# How side chains shape a minibinder's fit to prefoldin subunit beta

The binder covers a set of beta strands and parts of two neighboring helices on its target, prefoldin subunit beta from DPANN group archaea. The strands offer backbone edges for hydrogen bonding and several hydrophobic side chains, while the helices mix leucines with glutamates. The binder is an 87-residue minibinder.

Target sequence: MGQKIQQLQSMQQNLQNIVMHKQQVESQLIELNSALKEIFTTAQAYKIVGKIMIASSKDQLQQELEDQREVANIRLKSILKQEESFKHSIEDLQQEVVKELQEEKNEQ

Starting binder sequence: SAELEASVRAVRELYRAGREPTVAPFDPSDPGVDRLAGVALVPEGAPPDPDVDLRTGRVPTRDPELRRFMRELAVALRRVLAEDAAQ

Predicted complex (target, then binder):
Amino acid sequence: MGQKIQQLQSMQQNLQNIVMHKQQVESQLIELNSALKEIFTTAQAYKIVGKIMIASSKDQLQQELEDQREVANIRLKSILKQEESFKHSIEDLQQEVVKELQEEKNEQ
Amino acid sequence: SAELEASVRAVRELYRAGREPTVAPFDPSDPGVDRLAGVALVPEGAPPDPDVDLRTGRVPTRDPELRRFMRELAVALRRVLAEDAAQ
């Protein structure tokens, strides 16, 4: 009983970390899509490195942004599978705890 | 710092590729520059590109922290470019 409750608390903490990671990747995708939308209507594009920006061709930057978007989409798909798997495991463990508490009550 | 090292590396690689780098200081508070996903997008009619002297680190900015960074960049660049030329 106490070991399962501690496991449940640990899994819920891990789920919170997964959700935070998901939100970071989702935010990255929003920025990538906005940059890809704007790049062909801007006068000049620069790659930002540290505290400088370096002039770069729009075609080269578009390709780099598209590559980053593909990587981010793959990461998001993996995180979504992790999130769903953890939610199901937490639900299953919660049901086990409820069942064991009911069994303890019935044995009195 | 990690920002200085990244800037030195990026500029060094352009020189190694035989390219003349066109560099401006990045001021995230500048409303004339849209920052998206590590790219700065400058609309038509924006102010002229900042005049940066990579040899001395002189830049037309009022930001003292950025001025110090650009001077440190110039010093570090001189060192690594001299190393590359000695090979």

All structures and binding effects here are computed, and none has been tested experimentally. Each mutant is made from and compared with the parent sequence, meaning the best binder so far.

## 1. Positions 24 and 44

Problem: If I introduce A to L at position 24 and E to V at position 44, does binding go down?

Solution: No, predicted binding holds steady, and the parent sequence stays. The binder's first strand keeps its backbone bond from position 24 to target M53, and leucine adds contact with target Y46. Loop residue V44 rests against target A43, just as glutamate does.

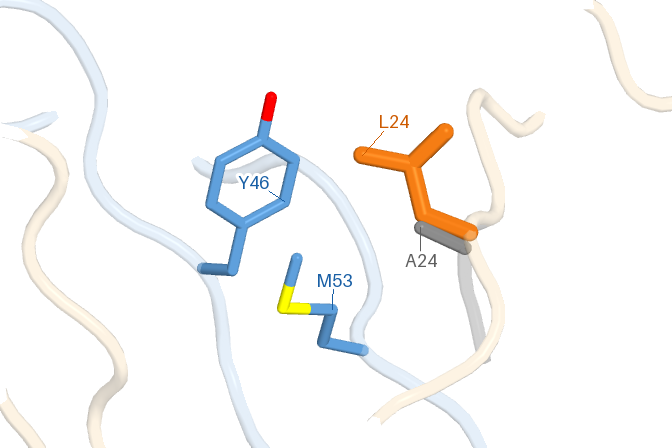
A to L at position 24 beside target Y46 and M53, with the old side chain gray, the new one orange and target residues blue. Here and below, any dashes link polar atoms that lie close in one sampled model; the text follows the consensus of the predictions, so the two can differ.

## 2. Position 49

Problem: Does D to Y at position 49 give better affinity than the parent sequence has?

Solution: Yes, predicted affinity is better, and the mutation carries forward. Aspartate in this binder loop has no lasting contact with the target, whereas tyrosine lies against target Y46 and M53. Its ring probably helps by covering these aromatic and sulfur-containing side chains.

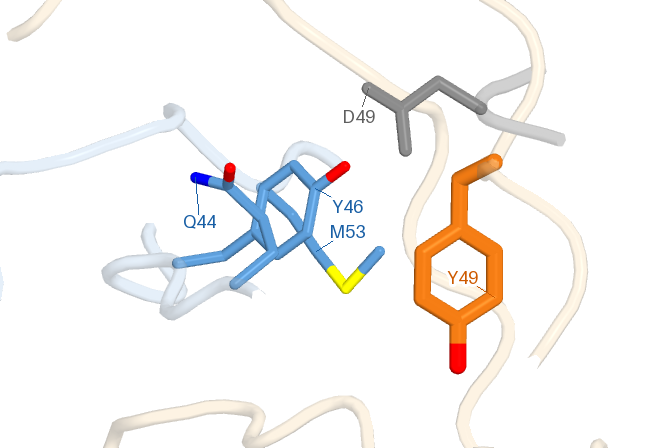
D to Y at position 49, with target Q44, Y46 and M53.

## 3. Positions 36 and 37

Problem: Which direction does binding move with L to M at position 36 and A to H at position 37?

Solution: Downward in the model, so neither is kept. In this binder loop, position 36 trades target S34 and A35 for E31. Histidine reaches target L65, but the backbone hydrogen bond from position 37 to target E31 disappears. Either mutation could unsettle the loop's fit against the helix.

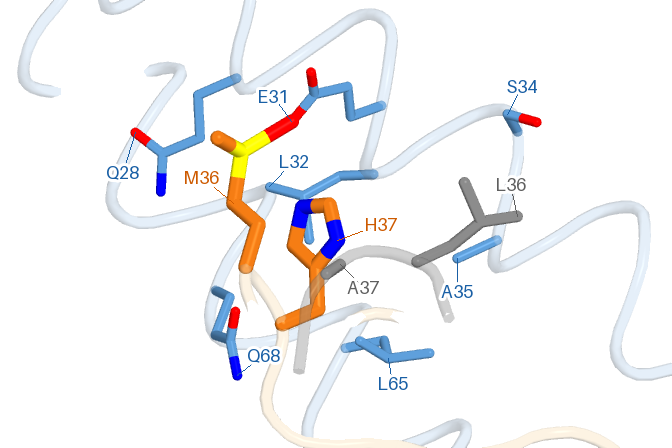
L to M at position 36 and A to H at position 37, near target E31, L32, S34, A35 and L65.

## 4. Positions 24 and 37

Problem: What's the binding verdict on A to V at position 24 and A to S at position 37?

Solution: Unfavorable: predicted binding is weaker, and the parent sequence stays. Valine adds contact with target Y46. Serine still touches target L32 but loses both packing and the backbone bond with target E31. Alanine may seat this loop better, although neither of its replacements is tried alone.

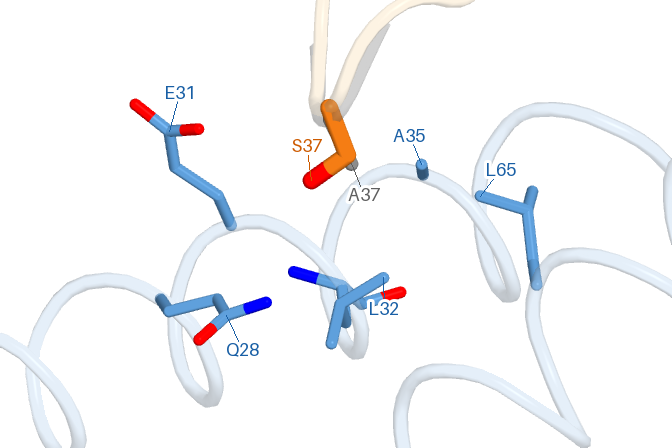
A to S at position 37, near target E31 and L32.

## 5. Positions 39 and 69

Problem: Does V to Y at position 39, with F to L at position 69, weaken or strengthen binding?

Solution: Neither; modeled binding is steady, and the pair is set aside. On the binder's second strand, tyrosine retains target L61 and L65, reaches target K47 and hydrogen-bonds to target E64. On its second helix, leucine only grazes target K51, which phenylalanine contacts well. Gains and losses may cancel.

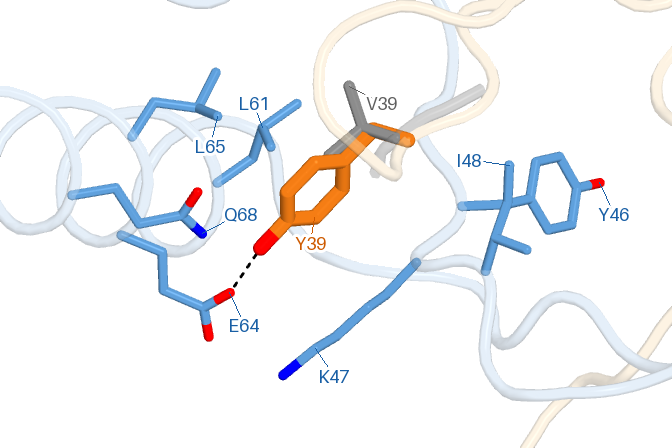
V to Y at position 39, among target K47, L61, E64 and L65.

## 6. Positions 7 and 69

Problem: How would binding shift if the binder took on S to Y at position 7 and F to Y at position 69?

Solution: It is predicted to weaken sharply, so neither is kept. Position 7, in the binder's first helix, loses its hydrogen bond to the backbone of target V49. Binder Y69 still meets target K51, but binder E3 and F26 stop packing there. A ring replacing a small serine may crowd this target turn, though the mutations are not separated.

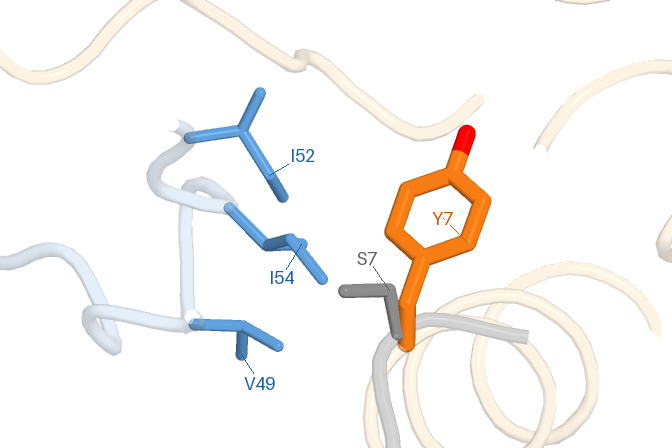
S to Y at position 7 near target V49, I52 and I54, with the old binder laid onto the new pose.

## 7. Position 34

Problem: If I introduce D to R at position 34, does binding go down?

Solution: No, it holds steady in the prediction, and the parent sequence stays. Aspartate in this binder loop lies near the equally negative target E38, and arginine forms a salt bridge there instead. Such bridges often gain little when water competes for both charges, which may apply here.

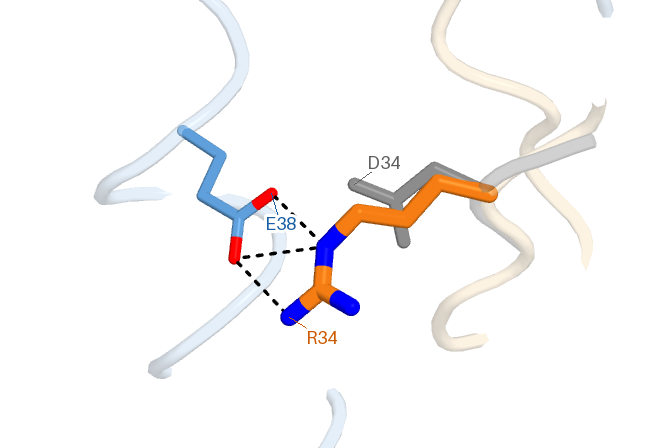
D to R at position 34, beside target E38.

## 8. Position 38

Problem: Does G to A at position 38 give better affinity than the parent sequence has?

Solution: No, predicted affinity is poorer, so glycine stays. This residue on the binder's second strand keeps its backbone bond to target I48. However, binder A37 loses its bond to target E31, and binder Y49 loses contact with target Y46. Even a methyl group may disturb how the strand sits.

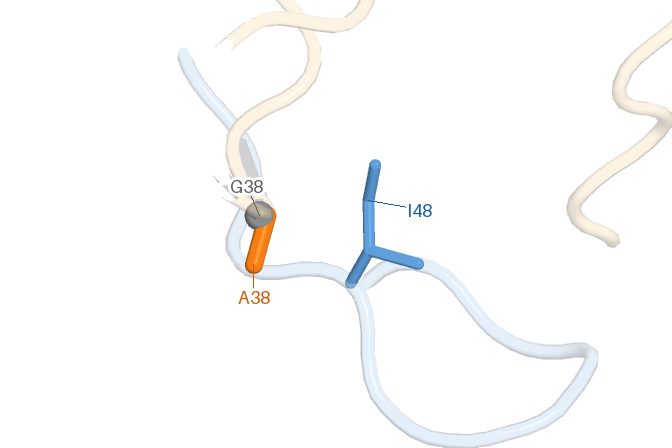
G to A at position 38, beside target I48.

## 9. Positions 26 and 42

Problem: Which direction does binding move with F to Y at position 26 and V to I at position 42?

Solution: Nowhere; predicted binding stays flat, and neither is kept. Binder loop residue 26 still covers target I48, K51, I52 and M53, while binder strand residue 42 still lies against target Q44 and Y46. Both conservative mutations preserve their backbone bonds.

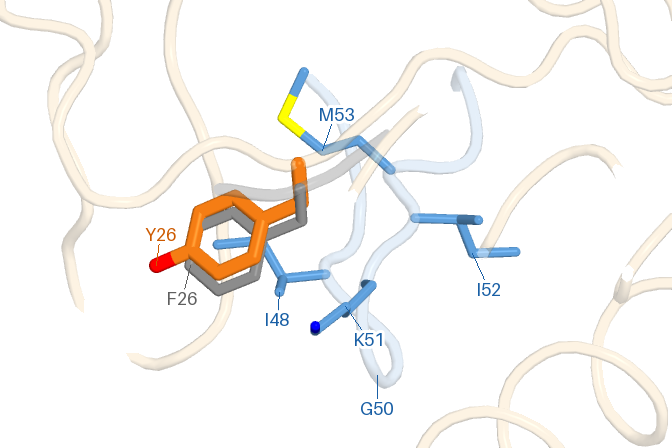
F to Y at position 26, among target I48, K51, I52 and M53.

## 10. Positions 42 and 44

Problem: What's the binding verdict on V to S at position 42 and E to M at position 44?

Solution: Unfavorable: computed binding is weaker, and the parent sequence stays. Serine preserves the strand pairing but gives up packing against target Q44 and Y46, and binder Y49 also loses target Y46. Binder position 44 hardly reaches target A43 either way, so losing valine's hydrophobic surface is the likelier cause.

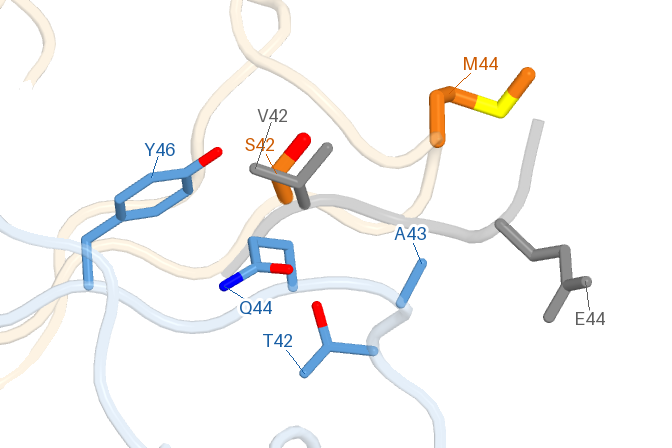
V to S at position 42 and E to M at position 44, with target T42, A43, Q44 and Y46.

## 11. Positions 11 and 39

Problem: Does V to M at position 11, with V to Y at position 39, weaken or strengthen binding?

Solution: It weakens predicted binding, so neither is kept. Methionine extends from the binder's first helix onto target I52. Tyrosine again bonds to target E64 but now loses target L65, while binder A37 loses target L32. These mixed changes do not reveal which mutation is responsible.

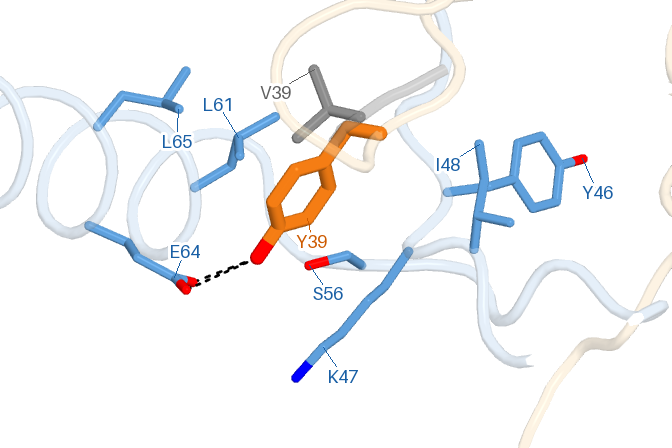
V to Y at position 39, with target Y46, K47, L61, E64 and L65.

## 12. Positions 40 and 41

Problem: How would binding shift with A to W at position 40 and L to I at position 41?

Solution: It would likely weaken, according to the model, so the parent sequence stays. On the binder's second strand, tryptophan contacts target Y46 and M53 instead of I48, and isoleucine loses target A45. Binder V42 loses its backbone bond to target A43, and binder Y49 parts from target Y46. Tryptophan may compete for a patch that tyrosine already covers.

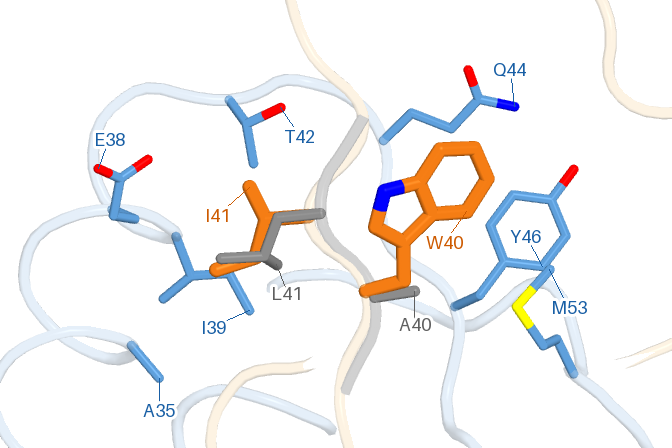
A to W at position 40 and L to I at position 41, near target A35, E38, I39, Y46 and M53.

## 13. Position 26

Problem: If I introduce F to I at position 26, does binding go down?

Solution: No, modeled binding holds steady, and phenylalanine stays. Isoleucine touches the same target residues, I48, K51, I52 and M53, and retains the backbone bond to target K51. Hydrophobic bulk seems sufficient here, with or without a ring.

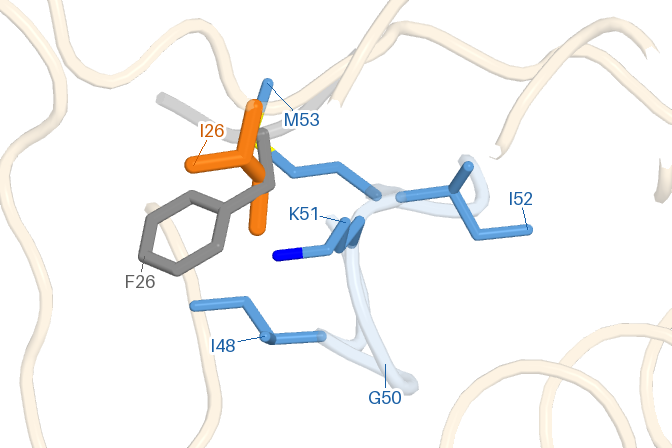
F to I at position 26, among target I48, K51, I52 and M53.

## 14. Position 38

Problem: Does G to V at position 38 give better affinity than the parent sequence has?

Solution: No, predicted affinity is far poorer, so glycine stays. The backbone bond to target I48 survives, and binder Y49 again loses target Y46. Contacts alone do not explain so large a drop, but valine faring worse than alanine suggests tight space or a backbone shape that suits glycine.

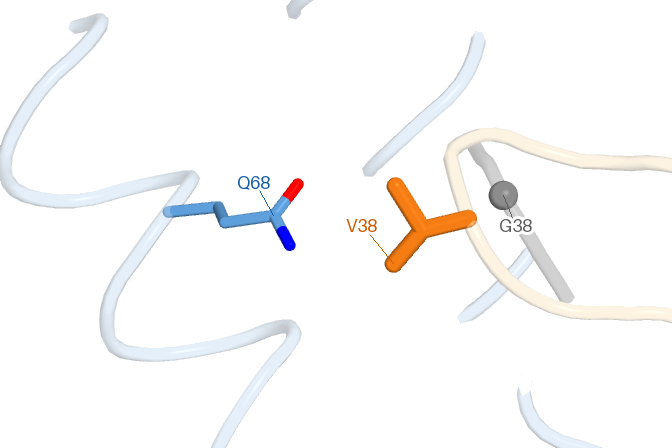
G to V at position 38, with target Q68.

## 15. Positions 30 and 73

Problem: Which direction does binding move with D to L at position 30 and L to F at position 73?

Solution: Upward in the prediction, and both join the parent sequence. On the binder's second helix, phenylalanine settles against target I52, which leucine only brushes. Binder loop position 30 goes from no stable contact to grazing target M53. Added hydrophobic coverage plausibly outweighs the lost bond between binder S7 and target V49, though neither mutation can be credited alone.

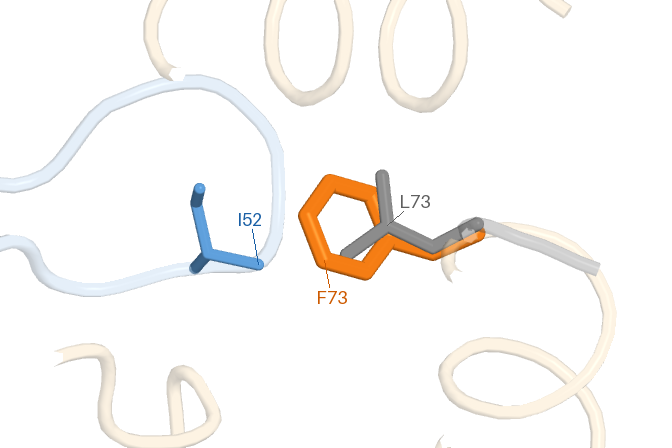
L to F at position 73, beside target I52.

## 16. Positions 19 and 34

Problem: What's the binding verdict on R to P at position 19 and D to L at position 34?

Solution: Favorable: predicted binding is stronger, and both carry forward. Leucine removes a negative charge that now lies near target E31, and it rests on target E31 and A35. The adjoining binder backbone gains hydrogen bonds to target Q28 and E31. Since arginine at position 34 brings no gain in an earlier parent sequence, nonpolar fit may matter more than charge. Binder loop position 19 has no lasting target contact either way, but proline could contribute by stiffening its loop.

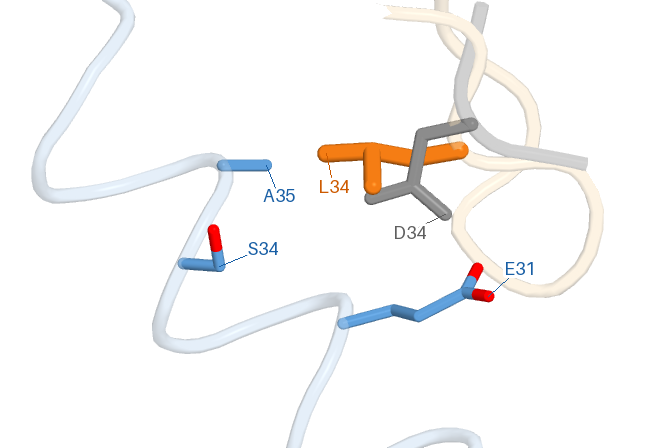
D to L at position 34, with target E31, S34 and A35.

## 17. Position 41

Problem: Does L to Y at position 41 weaken or strengthen binding?

Solution: It greatly weakens predicted binding, so leucine stays. Leucine nestles among target A35, E38, I39, T42 and A45, where helix meets strand. Tyrosine loses target A45, and binder L34 shifts from target E31 and A35 to E38. The ring is probably too large for this recess.

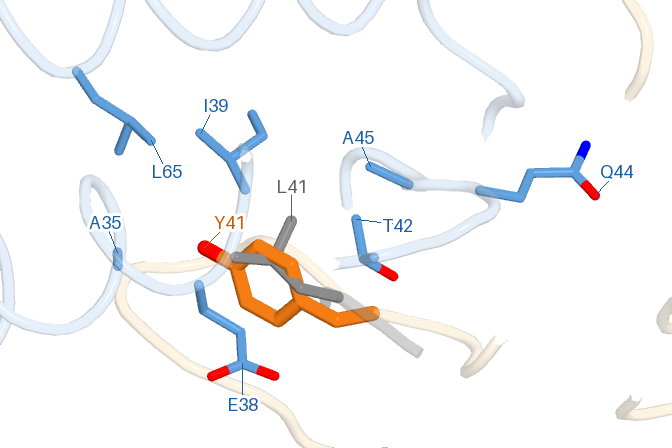
L to Y at position 41, among target A35, E38, I39, T42 and A45.

## What this target wants from a binder

Mutant 16 is the best overall, with far better predicted binding than the start. It carries R to P at position 19, D to L at positions 30 and 34, D to Y at position 49 and L to F at position 73.

Final binder sequence: SAELEASVRAVRELYRAGPEPTVAPFDPSLPGVLRLAGVALVPEGAPPYPDVDLRTGRVPTRDPELRRFMREFAVALRRVLAEDAAQ

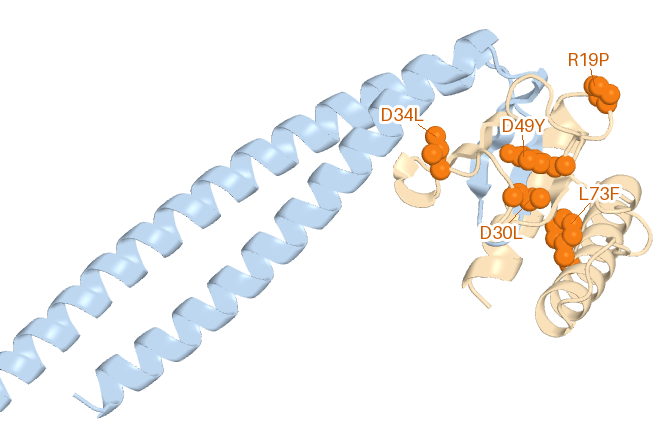
The final complex, with the target pale blue, the binder pale orange and side chains that differ from the start as orange spheres.

The predictions favor a binder that pairs with the target's strands on both sides. Binder positions 22, 24 and 26 form backbone bonds to target A55, M53 and K51, while binder positions 38, 40 and 42 bond to target I48, Y46, Q44 and A43.

Around that framework, they favor hydrophobic coverage: tyrosine at binder position 49 over target Y46 and M53, valine or isoleucine at 42, and a sizable, largely nonpolar side chain at 26. Binder F73 against target I52 and binder L34 against the target helix each belong to a favorable pair of mutations.

The models argue against anything larger than glycine at binder position 38 and against tyrosine at 41. Less certainly, because those mutations come in pairs, they favor keeping binder S7, A37 and A40 and avoiding serine at 42. An extra contact or salt bridge does not by itself ensure a predicted gain. Added bulk seems most useful where it covers open hydrophobic surface without disturbing the paired strands.